Biochemist: How does a binder hold a helical surface where a small hydrophobic patch lies among arginines and lysines? The target is small ribosomal subunit protein bS20 from a Chloroflexota bacterium: MALSNQAKKRVRQNKKSEDHNRTLRSRLSRSIRLVFQAIDDKDEKANDLIKDAQSNLDRAAKKNIIHKNKAARTKSRIDKYLNKSK

The starting nanobody, numbered sequentially rather than by an antibody scheme, is: QVQLVETGGGLVQAGGSLRLSCAASGRTISDYSMAWFRQAPGTEREFVALIDDGGSTYYADSVKGRFVISRDNDKNMAYLQMNSLKSEDTAIYYCGAIRFLAGGPDIDADDVDYWGQGTQVTVSS

Computed backbone of the complex, before any changes:
Amino acid sequence: MALSNQAKKRVRQNKKSEDHNRTLRSRLSRSIRLVFQAIDDKDEKANDLIKDAQSNLDRAAKKNIIHKNKAARTKSRIDKYLNKSK
Amino acid sequence: QVQLVETGGGLVQAGGSLRLSCAASGRTISDYSMAWFRQAPGTEREFVALIDDGGSTYYADSVKGRFVISRDNDKNMAYLQMNSLKSEDTAIYYCGAIRFLAGGPDIDADDVDYWGQGTQVTVSS
């Protein structure tokens, strides 16, 4: 028996969701790396990048891309890293 | 800011085992993903193994079942147990630390923030 239209739609949606989540993880990882680089370089953009990264972490946790505890730890790491570099 | 030093390399006969150690200093590695890469002459650095900050492990297909990555955050160490060594495992092995990895095994050398100097592993017949 051929797959139902509902079954075909679920397969297509699952693949799209997996590709989207991979893209979100890559973008999040890059966003956080840029924050640490900007702090190391004492770049004036660091505060703007931190604000963006905090939003990205919160959004990723809401979407279950990362666990909320990992998001909270990462925000704390960024704050501690910034204060230590002063 | 993180310094990594690999030890445990050397000459070993095919079928033998080696354990590589990566000692980190400067900062604790507990929030870092830790990885091993290797480079044979004339090739690019090749991903070998990764252990993320939650303890999940990932391996290149060429080493699955033979190599085991581990970490000891209290000692600030990462390890690579290499069993059933083959001549094609001959390479310089590099420890790497990654400040943040959201997840998944798609890692290349550009994702690594800190590298060690490398340790030579030579597998003879």
């Amino acid at each position: 028996m051929a797959l139902s239209n509902q079954a075909k739609k679920r397969v297509r949606q699952n693949k799209k969701s997996e590709d989207h989540n991979r893209t979100l993880r890559s973008r999040l990882s890059r966003s956080i790396r840029l924050v640490f680089q900007a702090i190391d370089d004492k770049d004036e953009k660091a505060n703007d990048l931190i604000k963006d990264a905090q939003s990205n972490l919160d959004r990723a946790a809401k979407k279950n891309i990362i666990h909320k505890n990992k998001a909270a730890r990462t925000k704390s790491r960024i704050d501690k890293y910034l204060n230590k570099s002063k | 800011q993180v310094q990594l030093v690999e030890t445990g390399g050397g000459l070993v006969q095919a079928g033998g085992s080696l354990r590589l150690s990566c000692a980190a200093s400067g900062r604790t590695i507990s929030d870092y993903s830790m990885a091993w890469f290797r480079q044979a002459p004339g090739t690019e650095r090749e991903f070998v193994a990764l252990i993320d900050d939650g303890g999940s492990t990932y391996y290149a297909d060429s080493v699955k079942g033979r190599f085991v990555i581990s970490r000891d955050n209290d000692k600030n160490m990462a390890y690579l147990q290499m069993n059933s060594l083959k001549s094609e495992d001959t390479a310089i092995y590099y420890c790497g630390a990654i400040r943040f990895l959201a997840g998944g095994p798609d890692i290349d050398a550009d994702d690594v923030d800190y590298w060690g100097q490398g340790t030579q592993v030579t597998v003879s017949s």

Structural biologist: It sets CDR3 Phe100 on that patch and meets the positive charges with aspartates. All structures and binding effects here are computed, not measured.

Biochemist: What is your verdict on Asp53 to Tyr with Phe100 to Gln?

Structural biologist: Unfavourable; predicted binding falls. In CDR2, Asp53 pairs with target Lys70 and Arg73, while Phe100 lies against target Leu28, Ser29, Ile32, Lys70 and Thr74. The mutant cannot be placed reliably, and either replacement could be responsible.

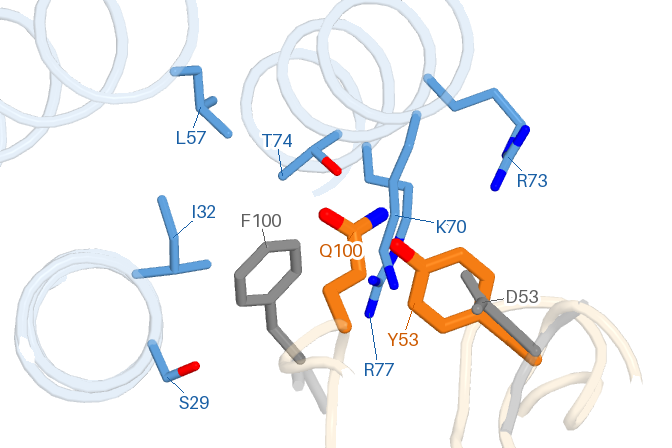
Asp53 to Tyr and Phe100 to Gln on the earlier pose, with old side chains gray, new ones orange and target residues, including Ile32, Lys70 and Arg73, blue. Here and below, any dashes link polar atoms that lie close in one sampled model; a bond that most other predictions lack is treated as absent in the text.

Biochemist: Would Leu101 to Ser loosen the grip?

Structural biologist: No, the modelled grip tightens, and this becomes the template, the design we build on. Both CDR3 residues make a backbone hydrogen bond to target Lys70, but the pose shifts. Binder Asp52 now pairs with Lys70, Phe100 reaches target Leu57, and Gly103 gains a backbone hydrogen bond to target Arg25, so the benefit may be indirect.

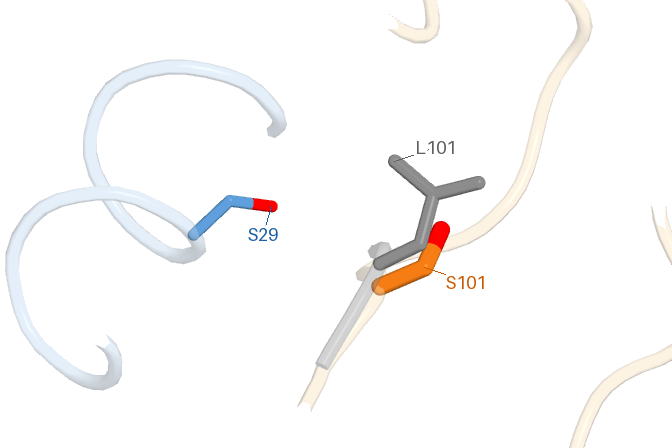
Leu101 to Ser, beside target Ser29.

Biochemist: Suppose Gly104 to Ser and Asp111 to His are introduced. What happens?

Structural biologist: Binding is expected to improve, and both CDR3 replacements join the template. Position 104 goes from grazing target Arg25 to grazing Arg22, while position 111 trades a salt bridge with target Arg33 for packing. Binder Asp53 regains its bridge to Lys70, though binder Asp106 loses one to Arg25 and Asp110 loses a backbone hydrogen bond to Arg33. These mixed changes single out neither replacement.

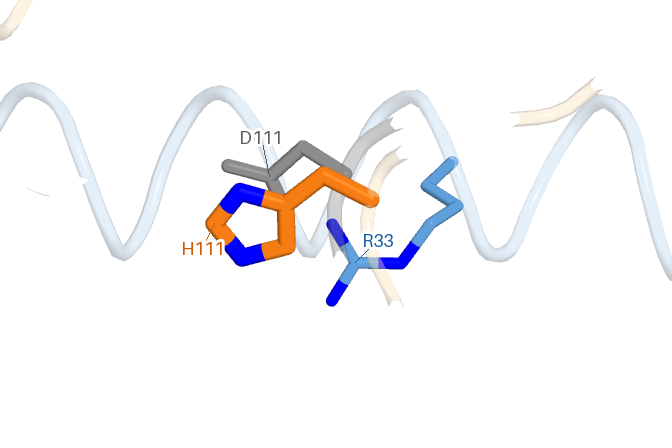
Asp111 to His, beside target Arg33.

Biochemist: How do you judge Arg99 to Lys with Asp106 to Ser?

Structural biologist: Very unfavourable; computed binding drops sharply. Lysine keeps the hydrogen bonds that CDR3 Arg99 makes to target Arg77 and Tyr81, but loses the packing on target Phe36 and the bridge to Asp40. Ser106 gives up a bridge to target Arg22. Either loss could matter.

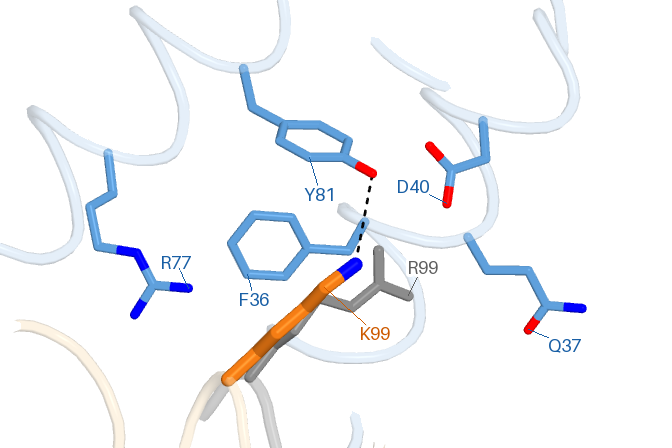
Arg99 to Lys, with target Phe36, Asp40, Arg77 and Tyr81.

Biochemist: Would a mutant with Arg99 to Asp and Phe100 to Tyr lose grip?

Structural biologist: Yes, its predicted grip loosens greatly, and no dependable pose emerges. Aspartate might repel target Asp40, and the added hydroxyl might suit the hydrophobic patch poorly, but this pair cannot separate those effects.

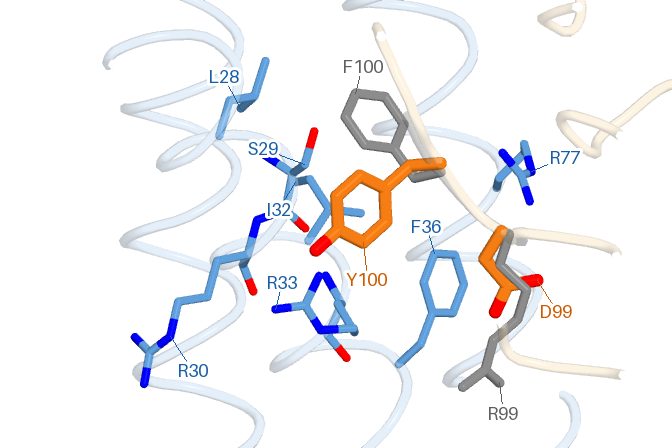
Arg99 to Asp and Phe100 to Tyr on the earlier pose, with target Leu28, Ile32 and Phe36.

Biochemist: What happens with Arg27 to His in CDR1?

Structural biologist: Modelled binding improves, and the template takes this replacement. Binder Arg27 sits near target Lys84, whereas histidine has no lasting target contact. The gain plausibly comes from removing repulsion between like charges.

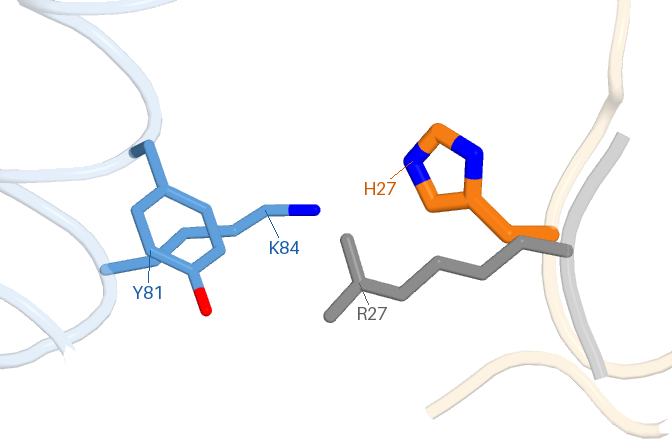
Binder Arg27 to His, with target Tyr81 and Lys84.

Biochemist: Your verdict on Asp31 to Tyr, also in CDR1?

Structural biologist: Strongly unfavourable in the prediction. Tyrosine keeps the packing and backbone hydrogen bond with target Arg77 but forfeits salt bridges to Arg73 and Arg77, and binder Asp53 stops packing against Lys70. A new hydrogen bond to target Lys80 and a bridge from binder Asp52 to Lys70 apparently cannot compensate.

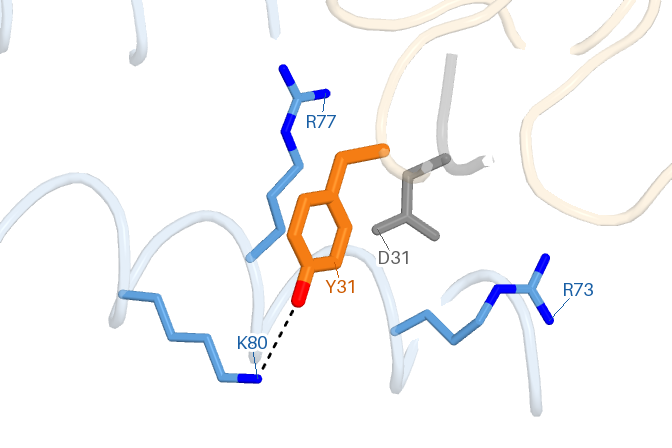
Asp31 to Tyr, with target Arg73, Arg77 and Lys80.

Biochemist: Would Ile98 to Arg with Arg99 to Met weaken the hold?

Structural biologist: Yes, the computed hold is far weaker, with no trustworthy placement. Binder Ile98 has no regular target contact, but arginine there adds positive charge toward a basic target, while Met99 cannot pair with target Asp40. Both could contribute.

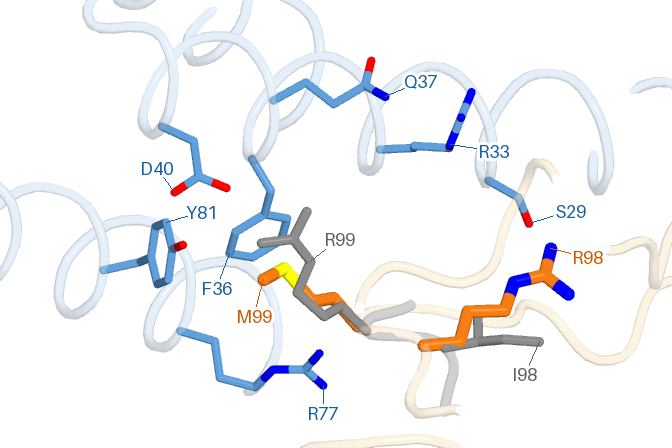
Ile98 to Arg and Arg99 to Met, with target Arg33, Phe36 and Asp40.

Biochemist: Suppose the replacement is Asp106 to Ala.

Structural biologist: Binding is expected to weaken greatly. Aspartate lies against target Arg22 and pairs with its charge; alanine does neither. Binder Asp31 also loses its bridge to Arg73, and Asp53 its packing on Lys70, suggesting effects beyond CDR3.

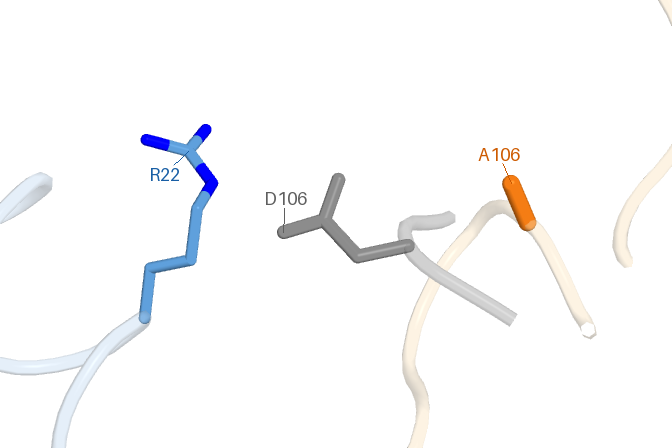
Asp106 to Ala, beside target Arg22.

Biochemist: How do you rate Phe100 to Leu?

Structural biologist: Very unfavourable; predicted binding falls steeply and the pose is uncertain. Leucine is still hydrophobic, so the patch around target Leu28, Ile32 and Leu57 probably needs the ring's size and flat shape.

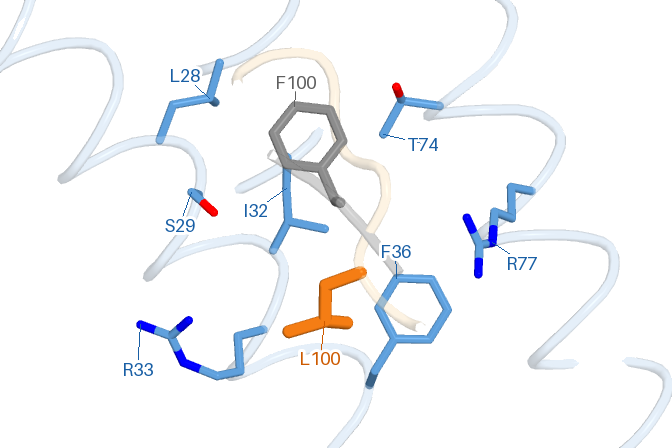
Phe100 to Leu, with target Leu28, Ile32 and Thr74.

Biochemist: Would Arg99 to Asp alone cost grip?

Structural biologist: Yes, the modelled grip loosens drastically. There is no reliable new pose to inspect, but a short acid presumably cannot cover target Phe36 and would meet like charge at Asp40.

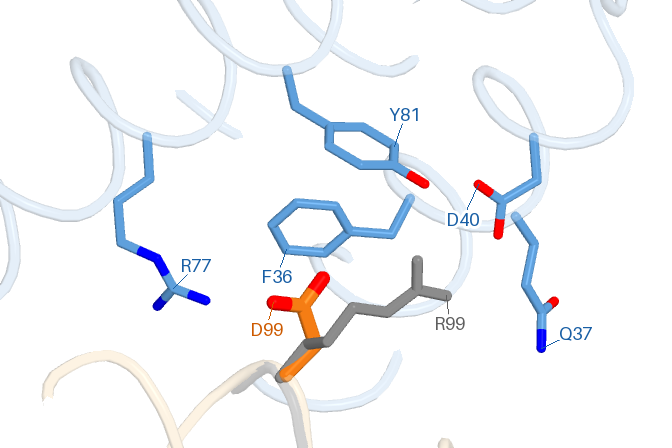
Arg99 to Asp on the earlier pose, with target Phe36, Asp40 and Tyr81.

Biochemist: What follows from Asp106 to Gly?

Structural biologist: Much weaker computed binding. As with alanine, contact with target Arg22 disappears, along with binder Asp31's bridge to Arg73 and Asp53's packing on Lys70. That shared pattern points to the missing carboxylate more than to glycine's flexibility.

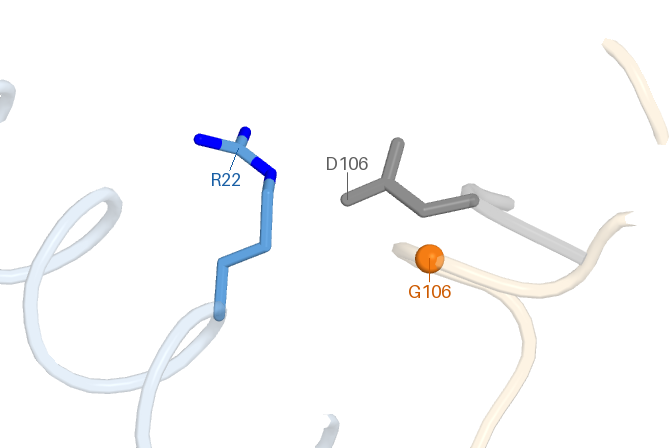
Asp106 to Gly, beside target Arg22.

Biochemist: And your verdict on Arg99 to Met by itself?

Structural biologist: Highly unfavourable for predicted binding, and the placement is unresolved. Methionine offers length without charge. Since lysine also lets go of target Phe36 and Asp40, I infer that this spot suits arginine's flat, charged guanidinium group.

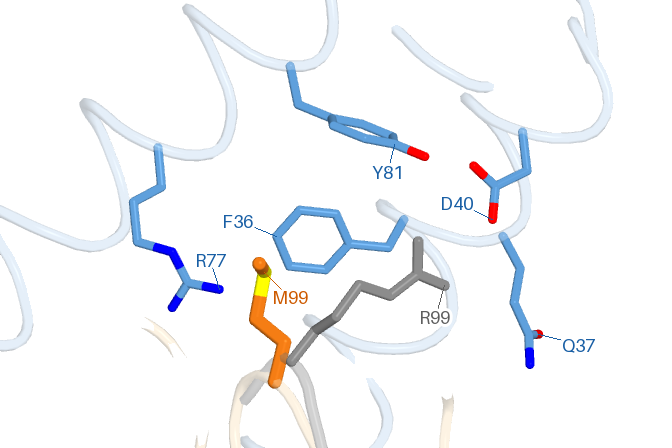
Arg99 to Met on the earlier pose, with target Phe36, Asp40 and Tyr81.

Biochemist: Would His111 to Glu loosen the hold?

Structural biologist: Yes, the hold is expected to loosen. Histidine rests against target Arg33, while glutamate only brushes it despite the opposite charge. Packing may count for more than charge here.

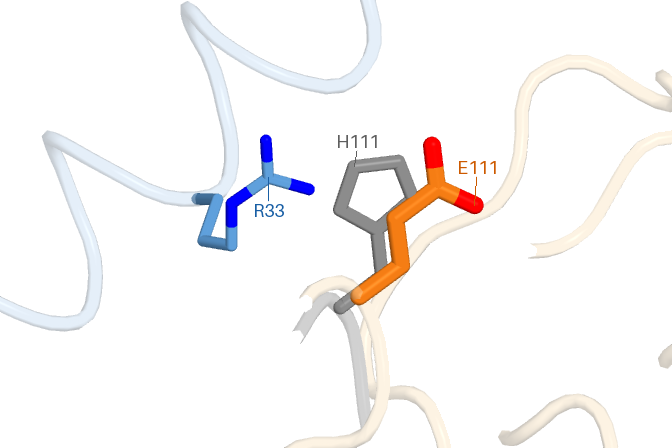
His111 to Glu, beside target Arg33.

Biochemist: Suppose Asp31 to Glu comes with Asp53 to Asn.

Structural biologist: Modelled binding weakens severely, leaving no convincing pose. These aspartates engage the target's cluster of Lys70, Arg73 and Arg77. Lengthening one or neutralising the other could upset that arrangement; I cannot say which dominates.

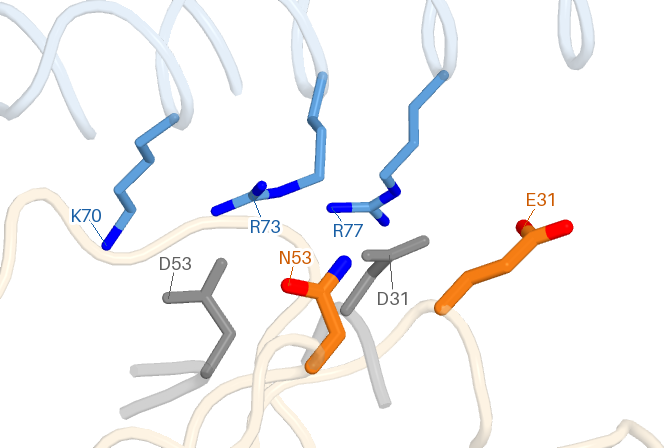
Asp31 to Glu and Asp53 to Asn, with target Lys70, Arg73 and Arg77.

Biochemist: How do you judge Ala102 to Arg in CDR3?

Structural biologist: Very unfavourable; computed binding plunges. Alanine nestles against target Arg25 and makes a backbone hydrogen bond to Ser29. The mutant's position is unclear, but crowding and repulsion are both plausible.

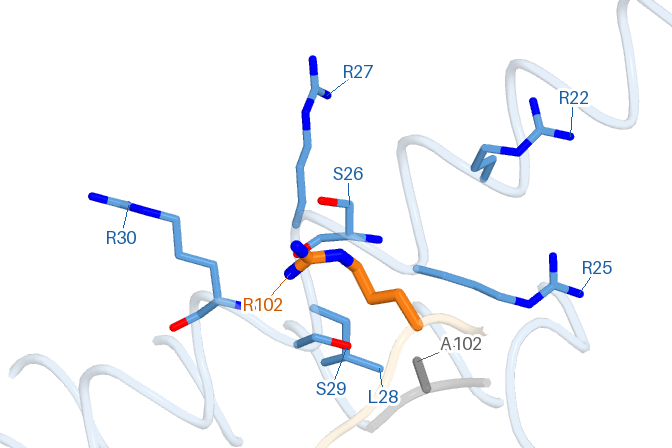
Ala102 to Arg on the earlier pose, with target Arg22, Arg25 and Ser29.

Biochemist: Would a mutant with Phe100 to Asp and Asp106 to Gly lose grip?

Structural biologist: Yes, a great deal in the prediction, and it has no settled pose. Gly106 is already costly alone. A charge facing the target's hydrophobic patch probably hurts too, though its share is unknown.

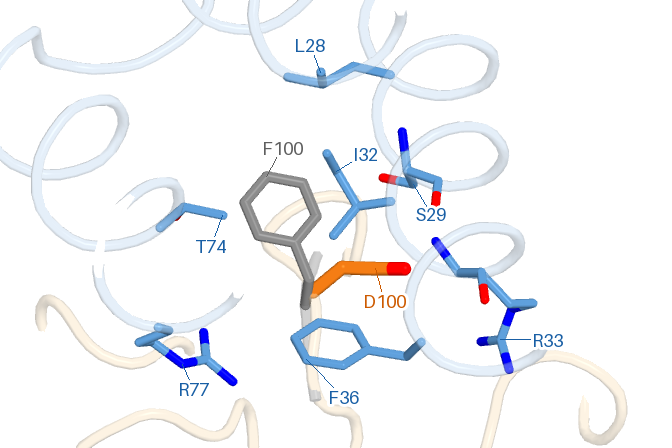
Phe100 to Asp on the earlier pose, with target Leu28, Ile32 and Thr74.

Biochemist: What happens with His111 to Trp?

Structural biologist: Binding is expected to weaken. Tryptophan keeps the packing against target Arg33 and spreads onto Ser29 and Arg30, so the contacts do not explain the decline.

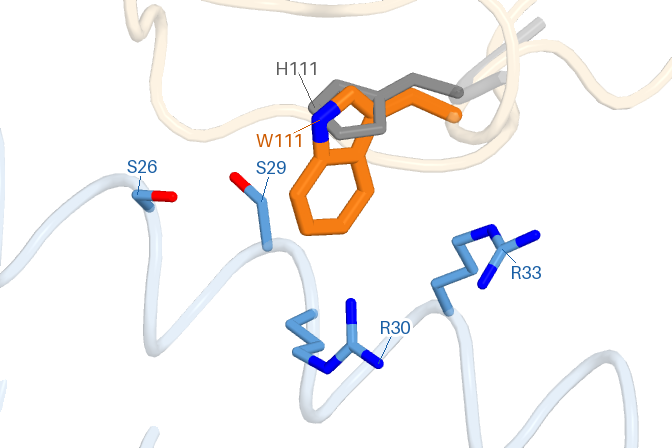
His111 to Trp, with target Ser29, Arg30 and Arg33.

Biochemist: Which design comes out best?

Structural biologist: The template carrying Arg27 to His, Leu101 to Ser, Gly104 to Ser and Asp111 to His. It is predicted to bind far better than the start, with moderate confidence in its interface: QVQLVETGGGLVQAGGSLRLSCAASGHTISDYSMAWFRQAPGTEREFVALIDDGGSTYYADSVKGRFVISRDNDKNMAYLQMNSLKSEDTAIYYCGAIRFSAGSPDIDADHVDYWGQGTQVTVSS

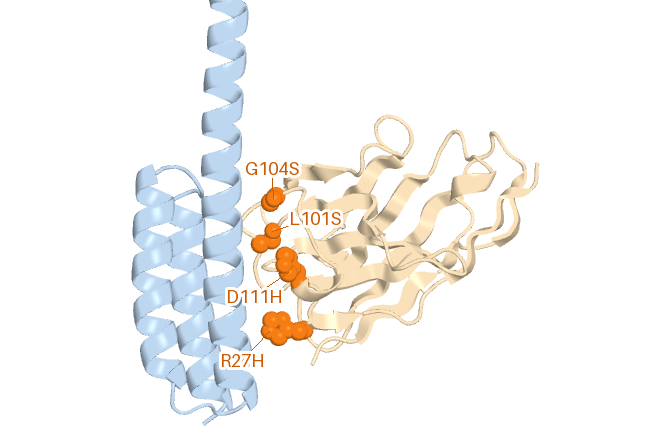
The final complex, target pale blue and binder pale orange, with side chains that differ from the start as orange spheres.

Biochemist: So what does this target want from a binder?

Structural biologist: The predictions favour phenylalanine at binder position 100 for the hydrophobic patch, and arginine at 99 for target Phe36 and Asp40. Around them, they favour aspartates: at 31 for target Arg73 and Arg77, at 106 for Arg22, and probably at 53 for Lys70 and Arg73, although that position is never changed alone. They prefer serine to leucine at 101, a small residue at 102, and histidine at 111 against target Arg33.

They argue against arginine at binder positions 27 and 102, near the target's own positive charges, and against removing the paired carboxylates. Nor do they reward every swap that looks sensible: leucine at 100 and glutamate or tryptophan at 111 all lower modelled binding.